Design review of a nanobody against a DUF3303 domain protein

The target is a bacterial DUF3303 domain-containing protein, or possibly one domain of it. The site is mostly helical, with a few strand and loop residues, and mixes hydrophobic with polar side chains.

Target sequence: MKIITNVELSLGYEHWKKLMLENEKFRQENQINLLAYGHEEGNENKVWAVTEVPSMEHLAGVMNKPEMIKVREEAGAIIETQKMIKLVE

Starting nanobody sequence: QVQLVESGGGMVQPGGSLRLSCAASGFTFSDYWMSWVRRAPGKGPEWVSYINQDGSEKLYADSVKGRFTISRDNAKNTLYLQMNSLKPEDTALYYCARAVSFFYEGKYWGQGTQVTVSS

Folding the sequences together gives this model.
Amino acid sequence: MKIITNVELSLGYEHWKKLMLENEKFRQENQINLLAYGHEEGNENKVWAVTEVPSMEHLAGVMNKPEMIKVREEAGAIIETQKMIKLVE
Amino acid sequence: QVQLVESGGGMVQPGGSLRLSCAASGFTFSDYWMSWVRRAPGKGPEWVSYINQDGSEKLYADSVKGRFTISRDNAKNTLYLQMNSLKPEDTALYYCARAVSFFYEGKYWGQGTQVTVSS
């Protein structure tokens, strides 16, 4: 299934992008496929991503691991601003 | 200030049931997803369940699906976890956590309530 997320950043898009790209092996090992990402035009502190996952339960289990929480905080994601939309194909 | 206070833990035999409660204060409870997280002895935190703002969407870890039911009462600012068919593997300190979408916020959880399942 595919989801669209957005989140505000405290450390800017280039920093977020670097850490997210460095985390690709972990995502592959956990069946989390980052399909697309970018910041809003004119706002480098608001990032959007499209992700493919096996299920919402699988995604929740992976994303709530302490190491994943730490990676997102280090990337500057302001967690309380995060939004998610589930896509139906 | 955000406060989350868990209760309802205890000792039960395998196959038994418990109902956990979490009293929330210091924030608008109905604006947030809520979560149960558990920590077994010698292990890191394991996500157990999520519930959205109005209770229309509930998610469960595979290890508890079909046995546990999350619910909330927004009028009482209270989160619940009904645990049935308990197994020794369910032994853990159970925390409620405030959540955003599909993950809990790492700094807003209580002291936990202990659940021990042994014969």

Numbering runs sequentially along each chain, with no antibody scheme. All structures and outcomes here come from computation, and none from experiment. Each trial mutates the incumbent, the best design so far, and is compared with it.

Trial 1 changes tyrosine 104 to threonine in CDR3, and predicted engagement with the target remains about steady. The tyrosine has no consistent partner in this model and the threonine only grazes target Asn64, so little appears to be at stake. Binder Phe103 gains contact with target Met63, but the incumbent stays.

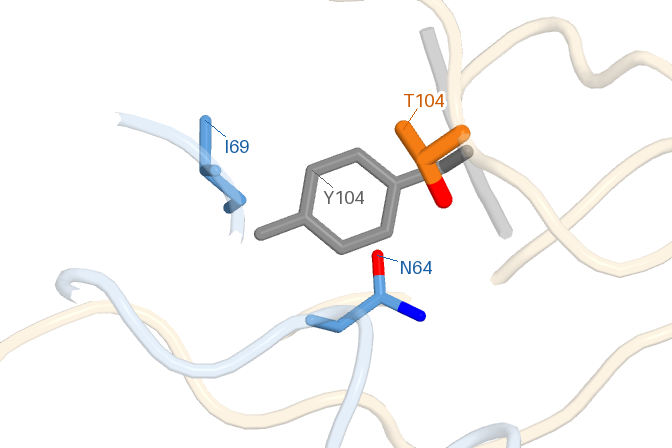
Tyrosine 104 to threonine, with the old side chain gray, the new one orange, and target Asn64 and Ile69 blue. Here and below, any dashes link polar atoms that lie close in one sampled model; the discussion ignores those that don't recur across predictions.

Trial 2, glutamate 105 to histidine in CDR3, is predicted to bind more strongly than the incumbent. The glutamate has no lasting contact, whereas the histidine lies against target Asn64 and forms a backbone hydrogen bond with it. Binder Phe103 also meets target Met63. A largely neutral ring may settle against this helix more readily than a carboxylate. His105 is carried forward.

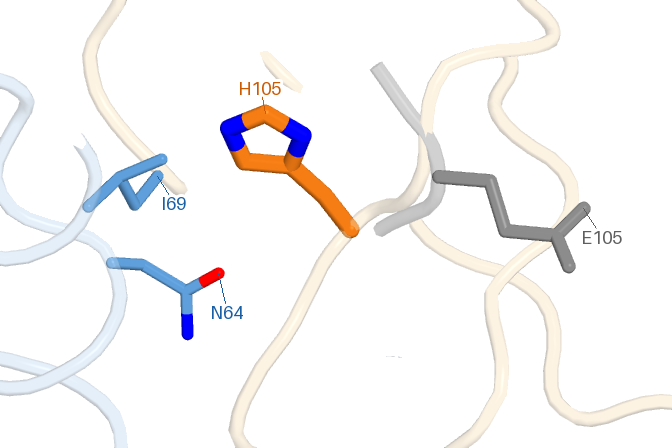
Glutamate 105 to histidine near target Asn64 and Ile69, with the old binder laid onto the new pose.

Trial 3 changes phenylalanine 102 to tyrosine in CDR3, and the modelled hold is neither tighter nor looser. Both residues rest on target Met56 and Met84 and make a backbone hydrogen bond to Asn64. The tyrosine adds a hydrogen bond to target Lys86, which perhaps only repays the cost of shedding water. Phe102 stays.

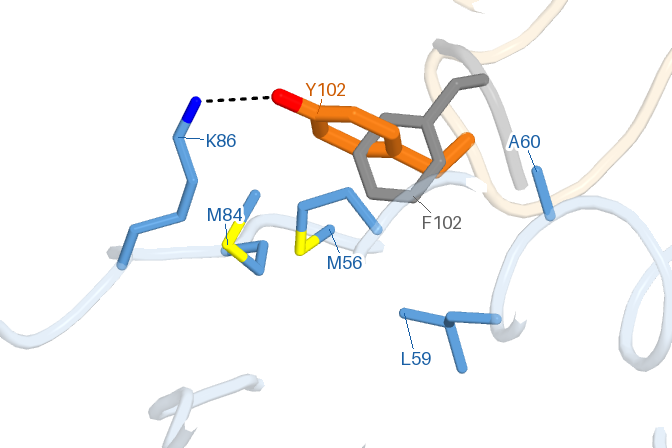
Phenylalanine 102 to tyrosine among target Met56, Leu59, Ala60, Met84 and Lys86.

Trial 4 pairs glutamate 57 to tryptophan in CDR2 with phenylalanine 102 to methionine, and engagement is expected to fade. The tryptophan leans on target Met56 and Lys86 but gives up the salt bridge to that lysine. Met102 keeps the phenylalanine's contacts, while binder Tyr60 loses its backbone hydrogen bond to target Glu57. The missing charge pair is a plausible cause, though the trial does not separate the mutations. Neither is kept.

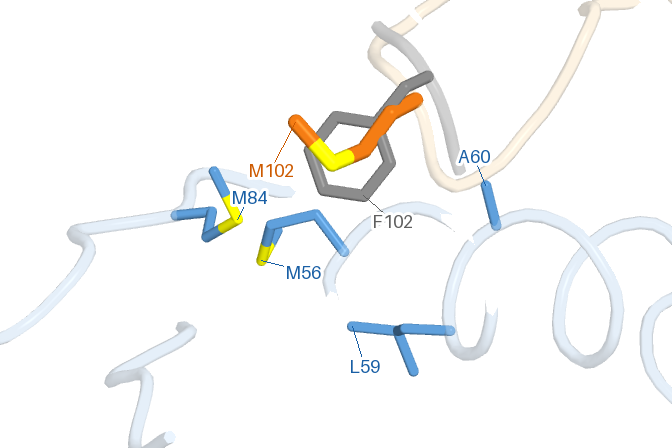
Phenylalanine 102 to methionine beside target Met56, Leu59, Ala60 and Met84.

Trial 5, phenylalanine 102 to isoleucine, is computed to be stronger than the incumbent. The residue keeps target Met56 and the backbone bond to Asn64, and trades Met84 for Leu59 and Ala60. Its compact, branched shape may fit closer to the helix than a flat ring does. Ile102 joins His105 in the incumbent.

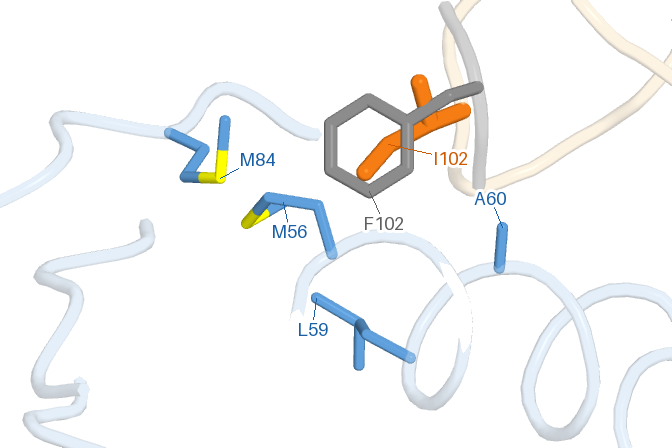
Phenylalanine 102 to isoleucine beside target Met56, Leu59, Ala60 and Met84.

Trial 6 combines isoleucine 102 to valine with phenylalanine 103 to tyrosine in CDR3, and the predicted hold loosens. The shorter valine touches target Met56 and Met84 but not Leu59 or Ala60. Tyr103 keeps the ring's contacts with target Thr5, Leu59, Met63, Gln82 and Met84 and adds Ile3, but loses the backbone hydrogen bond to Arg72. Either reduced packing or a hydroxyl in mostly hydrophobic surroundings could be responsible. Both mutations are dropped.

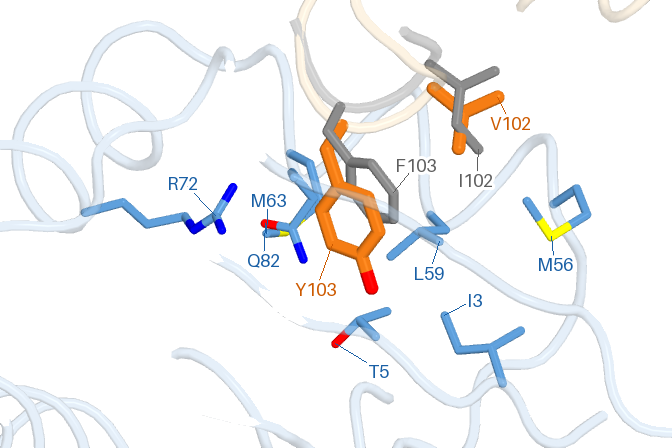
Isoleucine 102 to valine and phenylalanine 103 to tyrosine, with target Ile3, Thr5, Met56, Leu59, Met63, Arg72 and Gln82.

Trial 7 changes binder glutamate 57 to isoleucine, and modelled engagement weakens. The salt bridge to target Lys86 gives way to a glancing contact with Met56, and binder Tyr50, Lys65 and Tyr104 lose some packing. Together with trial 4, this suggests that charge serves the position better than hydrophobic bulk. The glutamate stays.

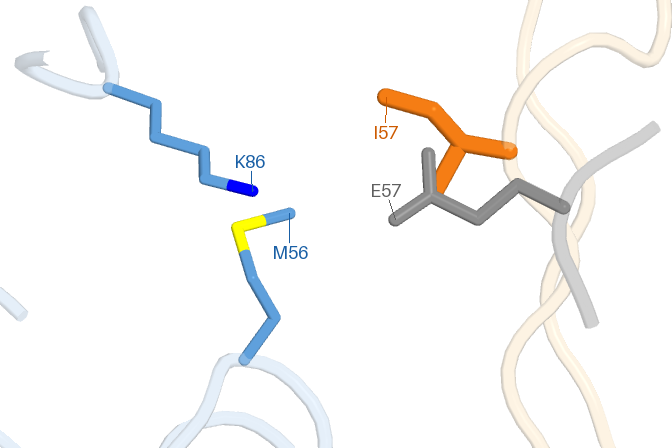
Binder glutamate 57 to isoleucine near target Met56 and Lys86.

Trial 8, valine 100 to tyrosine with tyrosine 104 to phenylalanine, both in CDR3, is predicted to be about equivalent to the incumbent. Val100 only brushes target Glu80, while Tyr104 by now lies against target Ile69, Ile79 and Glu80. In the variant, Tyr100 takes over Ile79 and Glu80, and Phe104 shifts to target Asn64. One ring may simply compensate for the other. The incumbent stands.

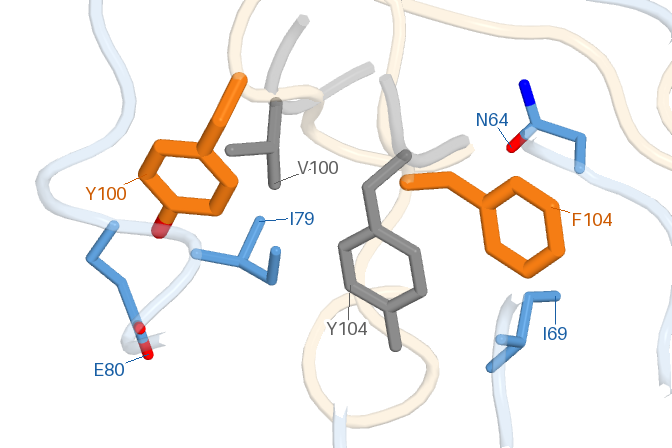
Valine 100 to tyrosine and tyrosine 104 to phenylalanine, with target Asn64, Ile69, Ile79 and Glu80.

Trial 9 combines isoleucine 102 to methionine with tyrosine 104 to phenylalanine, and the computed hold is far looser. Met102 exchanges target Leu59 and Ala60 for Met84 and loses the backbone bond to Asn64. Phe104 leaves target Glu80 and picks up Met63 and Arg72. Backbone bonds from binder Phe103 to target Arg72 and from binder Tyr60 to target Glu57 also disappear. This suggests a poorly seated loop, though neither mutation can be blamed alone. Neither is kept.

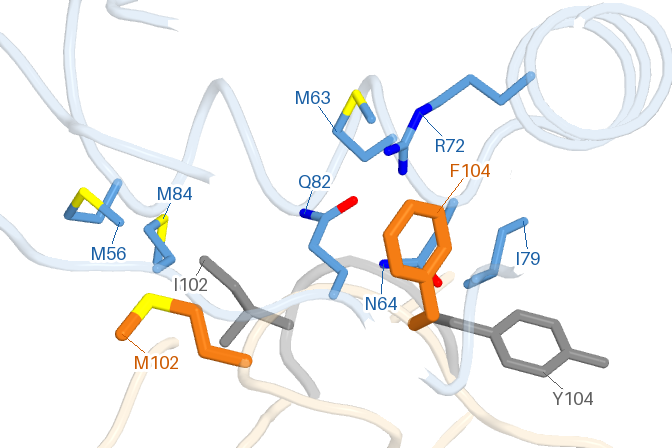
Isoleucine 102 to methionine and tyrosine 104 to phenylalanine, with target Met56, Met63, Asn64, Arg72, Ile79, Gln82 and Met84.

Trial 10 changes tyrosine 50 to tryptophan in CDR2, and predicted engagement fades. The tyrosine sits against target Ala60 and Asn64 and hydrogen bonds to the latter, while the tryptophan finds no stable contact. The larger ring probably cannot take up the same position against the helix. Tyr50 stays.

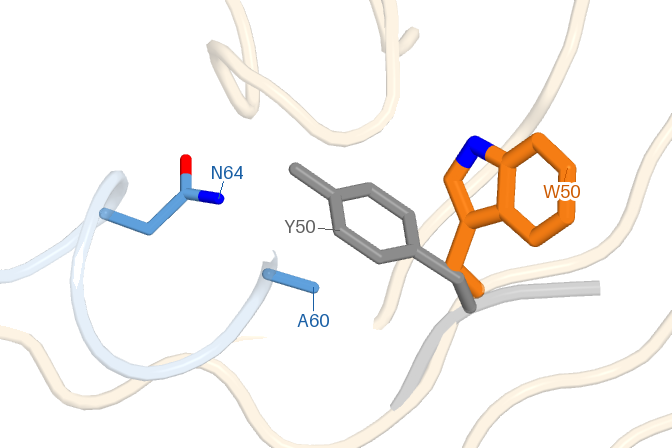
Tyrosine 50 to tryptophan beside target Ala60 and Asn64.

Trial 11, binder leucine 59 to isoleucine in CDR2, is modelled as weaker than the incumbent. Both isomers contact target Met56 and Glu57, so the direct contacts do not explain the result. Branching nearer the backbone may disturb other residues, since binder Tyr60 loses its backbone bond to target Glu57 and binder Tyr50 and Tyr104 lose some packing. The leucine stays.

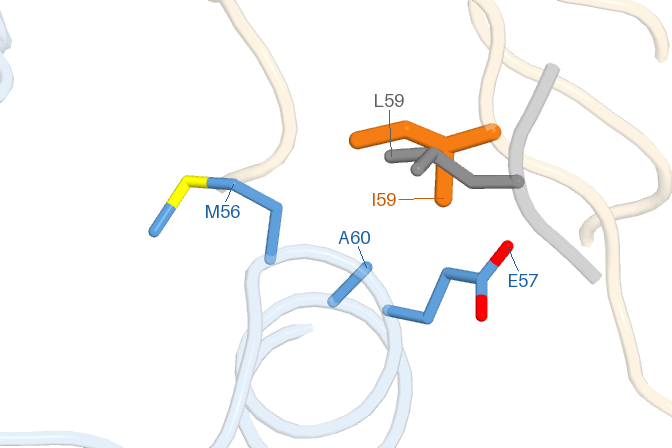
Binder leucine 59 to isoleucine with target Met56, Glu57 and Ala60.

Trial 12 changes lysine 58 to isoleucine in CDR2, and the expected hold is essentially unchanged. Either residue only skims target Glu57, which fits a position at the edge of the interface. Binder Ile102 loses contact with target Met56 at no evident cost. The mutation is not adopted.

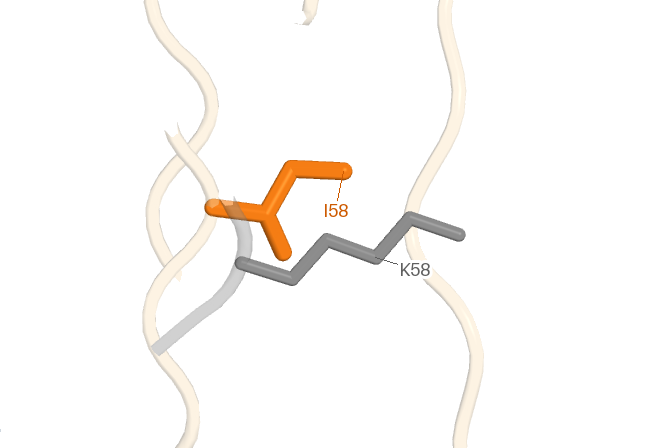
Lysine 58 to isoleucine, with no target residue close enough to draw.

Trial 13 changes tyrosine 50 to aspartate, and engagement is predicted to decline. The short acid scarcely reaches target Ala60 and loses both the packing and the hydrogen bond at Asn64. New framework contacts, binder Pro45 with target Pro66 and binder Trp47 with target Glu57, do not make up the difference. Tyrosine is retained, and its reach and hydroxyl seem to suit this spot better than either replacement.

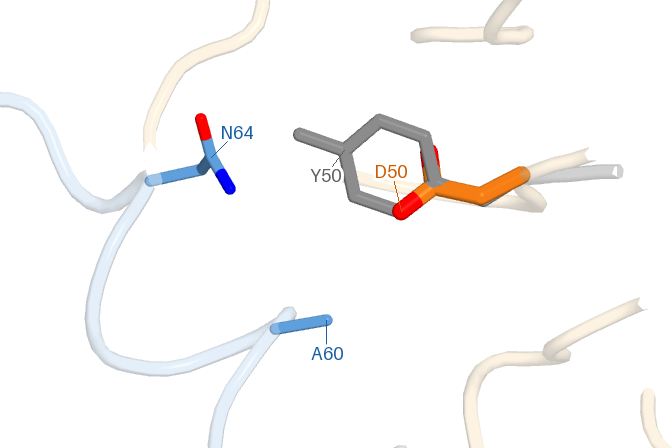
Tyrosine 50 to aspartate beside target Ala60 and Asn64.

Trial 14, binder leucine 59 to aspartate, is predicted to be far weaker than the incumbent. The leucine covers target Met56 and Glu57, but the variant cannot be placed reliably on the target, so its contacts are unknown. A carboxylate here would plausibly remove hydrophobic packing and repel target Glu57. The mutation is dropped.

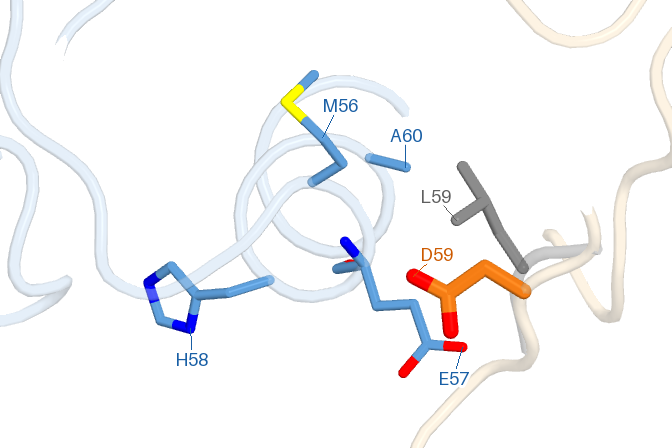
Binder leucine 59 to aspartate, laid onto the earlier design's pose, with target Met56, Glu57, His58 and Ala60.

Trial 15 combines phenylalanine 103 to leucine with histidine 105 to tyrosine, and the modelled hold is far tighter. Leu103 gives up target Thr5 but keeps Leu59, Met63, Gln82, Met84 and the backbone bond to Arg72. Tyr105, like the histidine, lies against target Asn64 and Ile69 and keeps its backbone bond to Asn64. Binder Tyr104 gains its own backbone bond to that asparagine, and binder Ile102 reaches target Met84. The loop may sit more snugly, although the credit cannot be divided between the mutations. Both are carried forward.

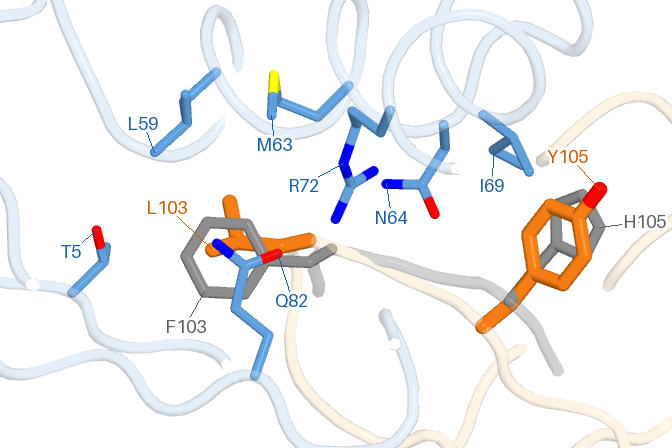
Phenylalanine 103 to leucine and histidine 105 to tyrosine, with target Thr5, Leu59, Met63, Asn64, Ile69, Arg72 and Gln82.

Trial 16 changes serine 101 to glutamine in CDR3, and computed engagement fades. The serine hardly meets target Gln82, whereas the glutamine rests on target Met84 and hydrogen bonds to its backbone. However, binder Tyr104 loses its backbone bond to target Asn64, and binder Lys65 loses packing against target Glu57. The longer side chain may gain its contacts at the expense of the loop's fit on the helix. Ser101 stays.

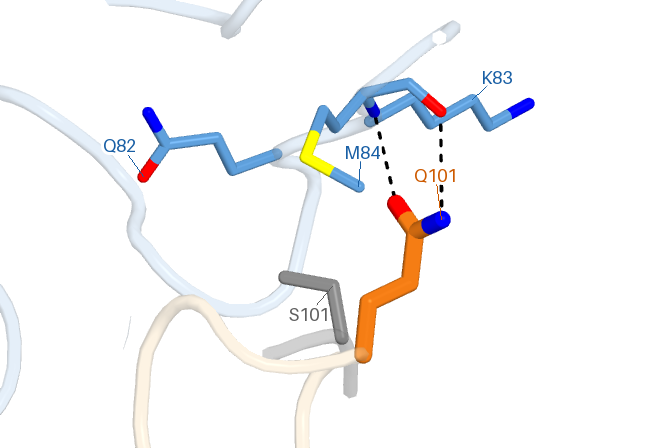
Serine 101 to glutamine near target Gln82, Lys83 and Met84.

The best design overall is that of trial 15, predicted to bind far better than the start. Its net mutations are phenylalanine 102 to isoleucine, phenylalanine 103 to leucine and glutamate 105 to tyrosine, and its interface is modelled with confidence.

Final sequence: QVQLVESGGGMVQPGGSLRLSCAASGFTFSDYWMSWVRRAPGKGPEWVSYINQDGSEKLYADSVKGRFTISRDNAKNTLYLQMNSLKPEDTALYYCARAVSILYYGKYWGQGTQVTVSS

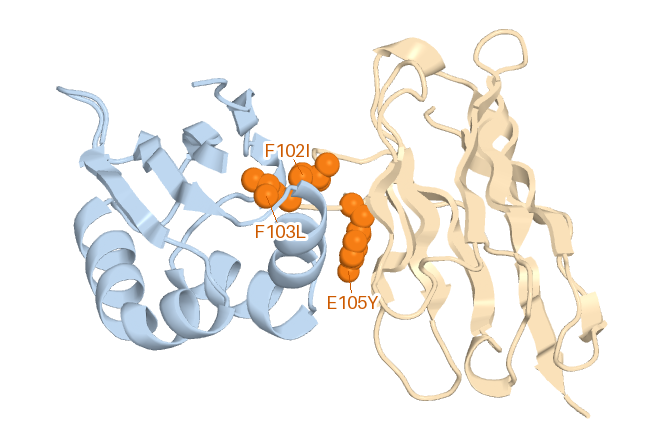
The final complex, with the target pale blue, the binder pale orange, and side chains that differ from the start as orange spheres.

Against this target, the predictions favor a CDR3 that combines hydrophobic packing with backbone hydrogen bonds, from binder positions 102, 104 and 105 to target Asn64 and from 103 to target Arg72. The best combination has aliphatic Ile102 and Leu103 on the patch formed by target Met56, Leu59, Met63 and Met84, followed by aromatic Tyr104 and Tyr105 around target Ile69. Outside that loop, they favor binder Tyr50 against target Ala60 and Asn64, binder Glu57 paired with target Lys86, and binder Leu59 over target Met56 and Glu57. Framework Trp47 on the helix and the salt bridge from binder Lys65 to target Glu57 add support, though neither is tested by mutation.

The predictions disfavor aspartate or tryptophan at binder position 50, hydrophobic replacements at 57, and isoleucine or especially aspartate at 59. Methionine and valine at 102 and tyrosine at 103 are suspect, but appear only in paired mutations. Extra side-chain contacts, such as those of glutamine at 101, tend not to pay when backbone hydrogen bonds to the target are lost along the way.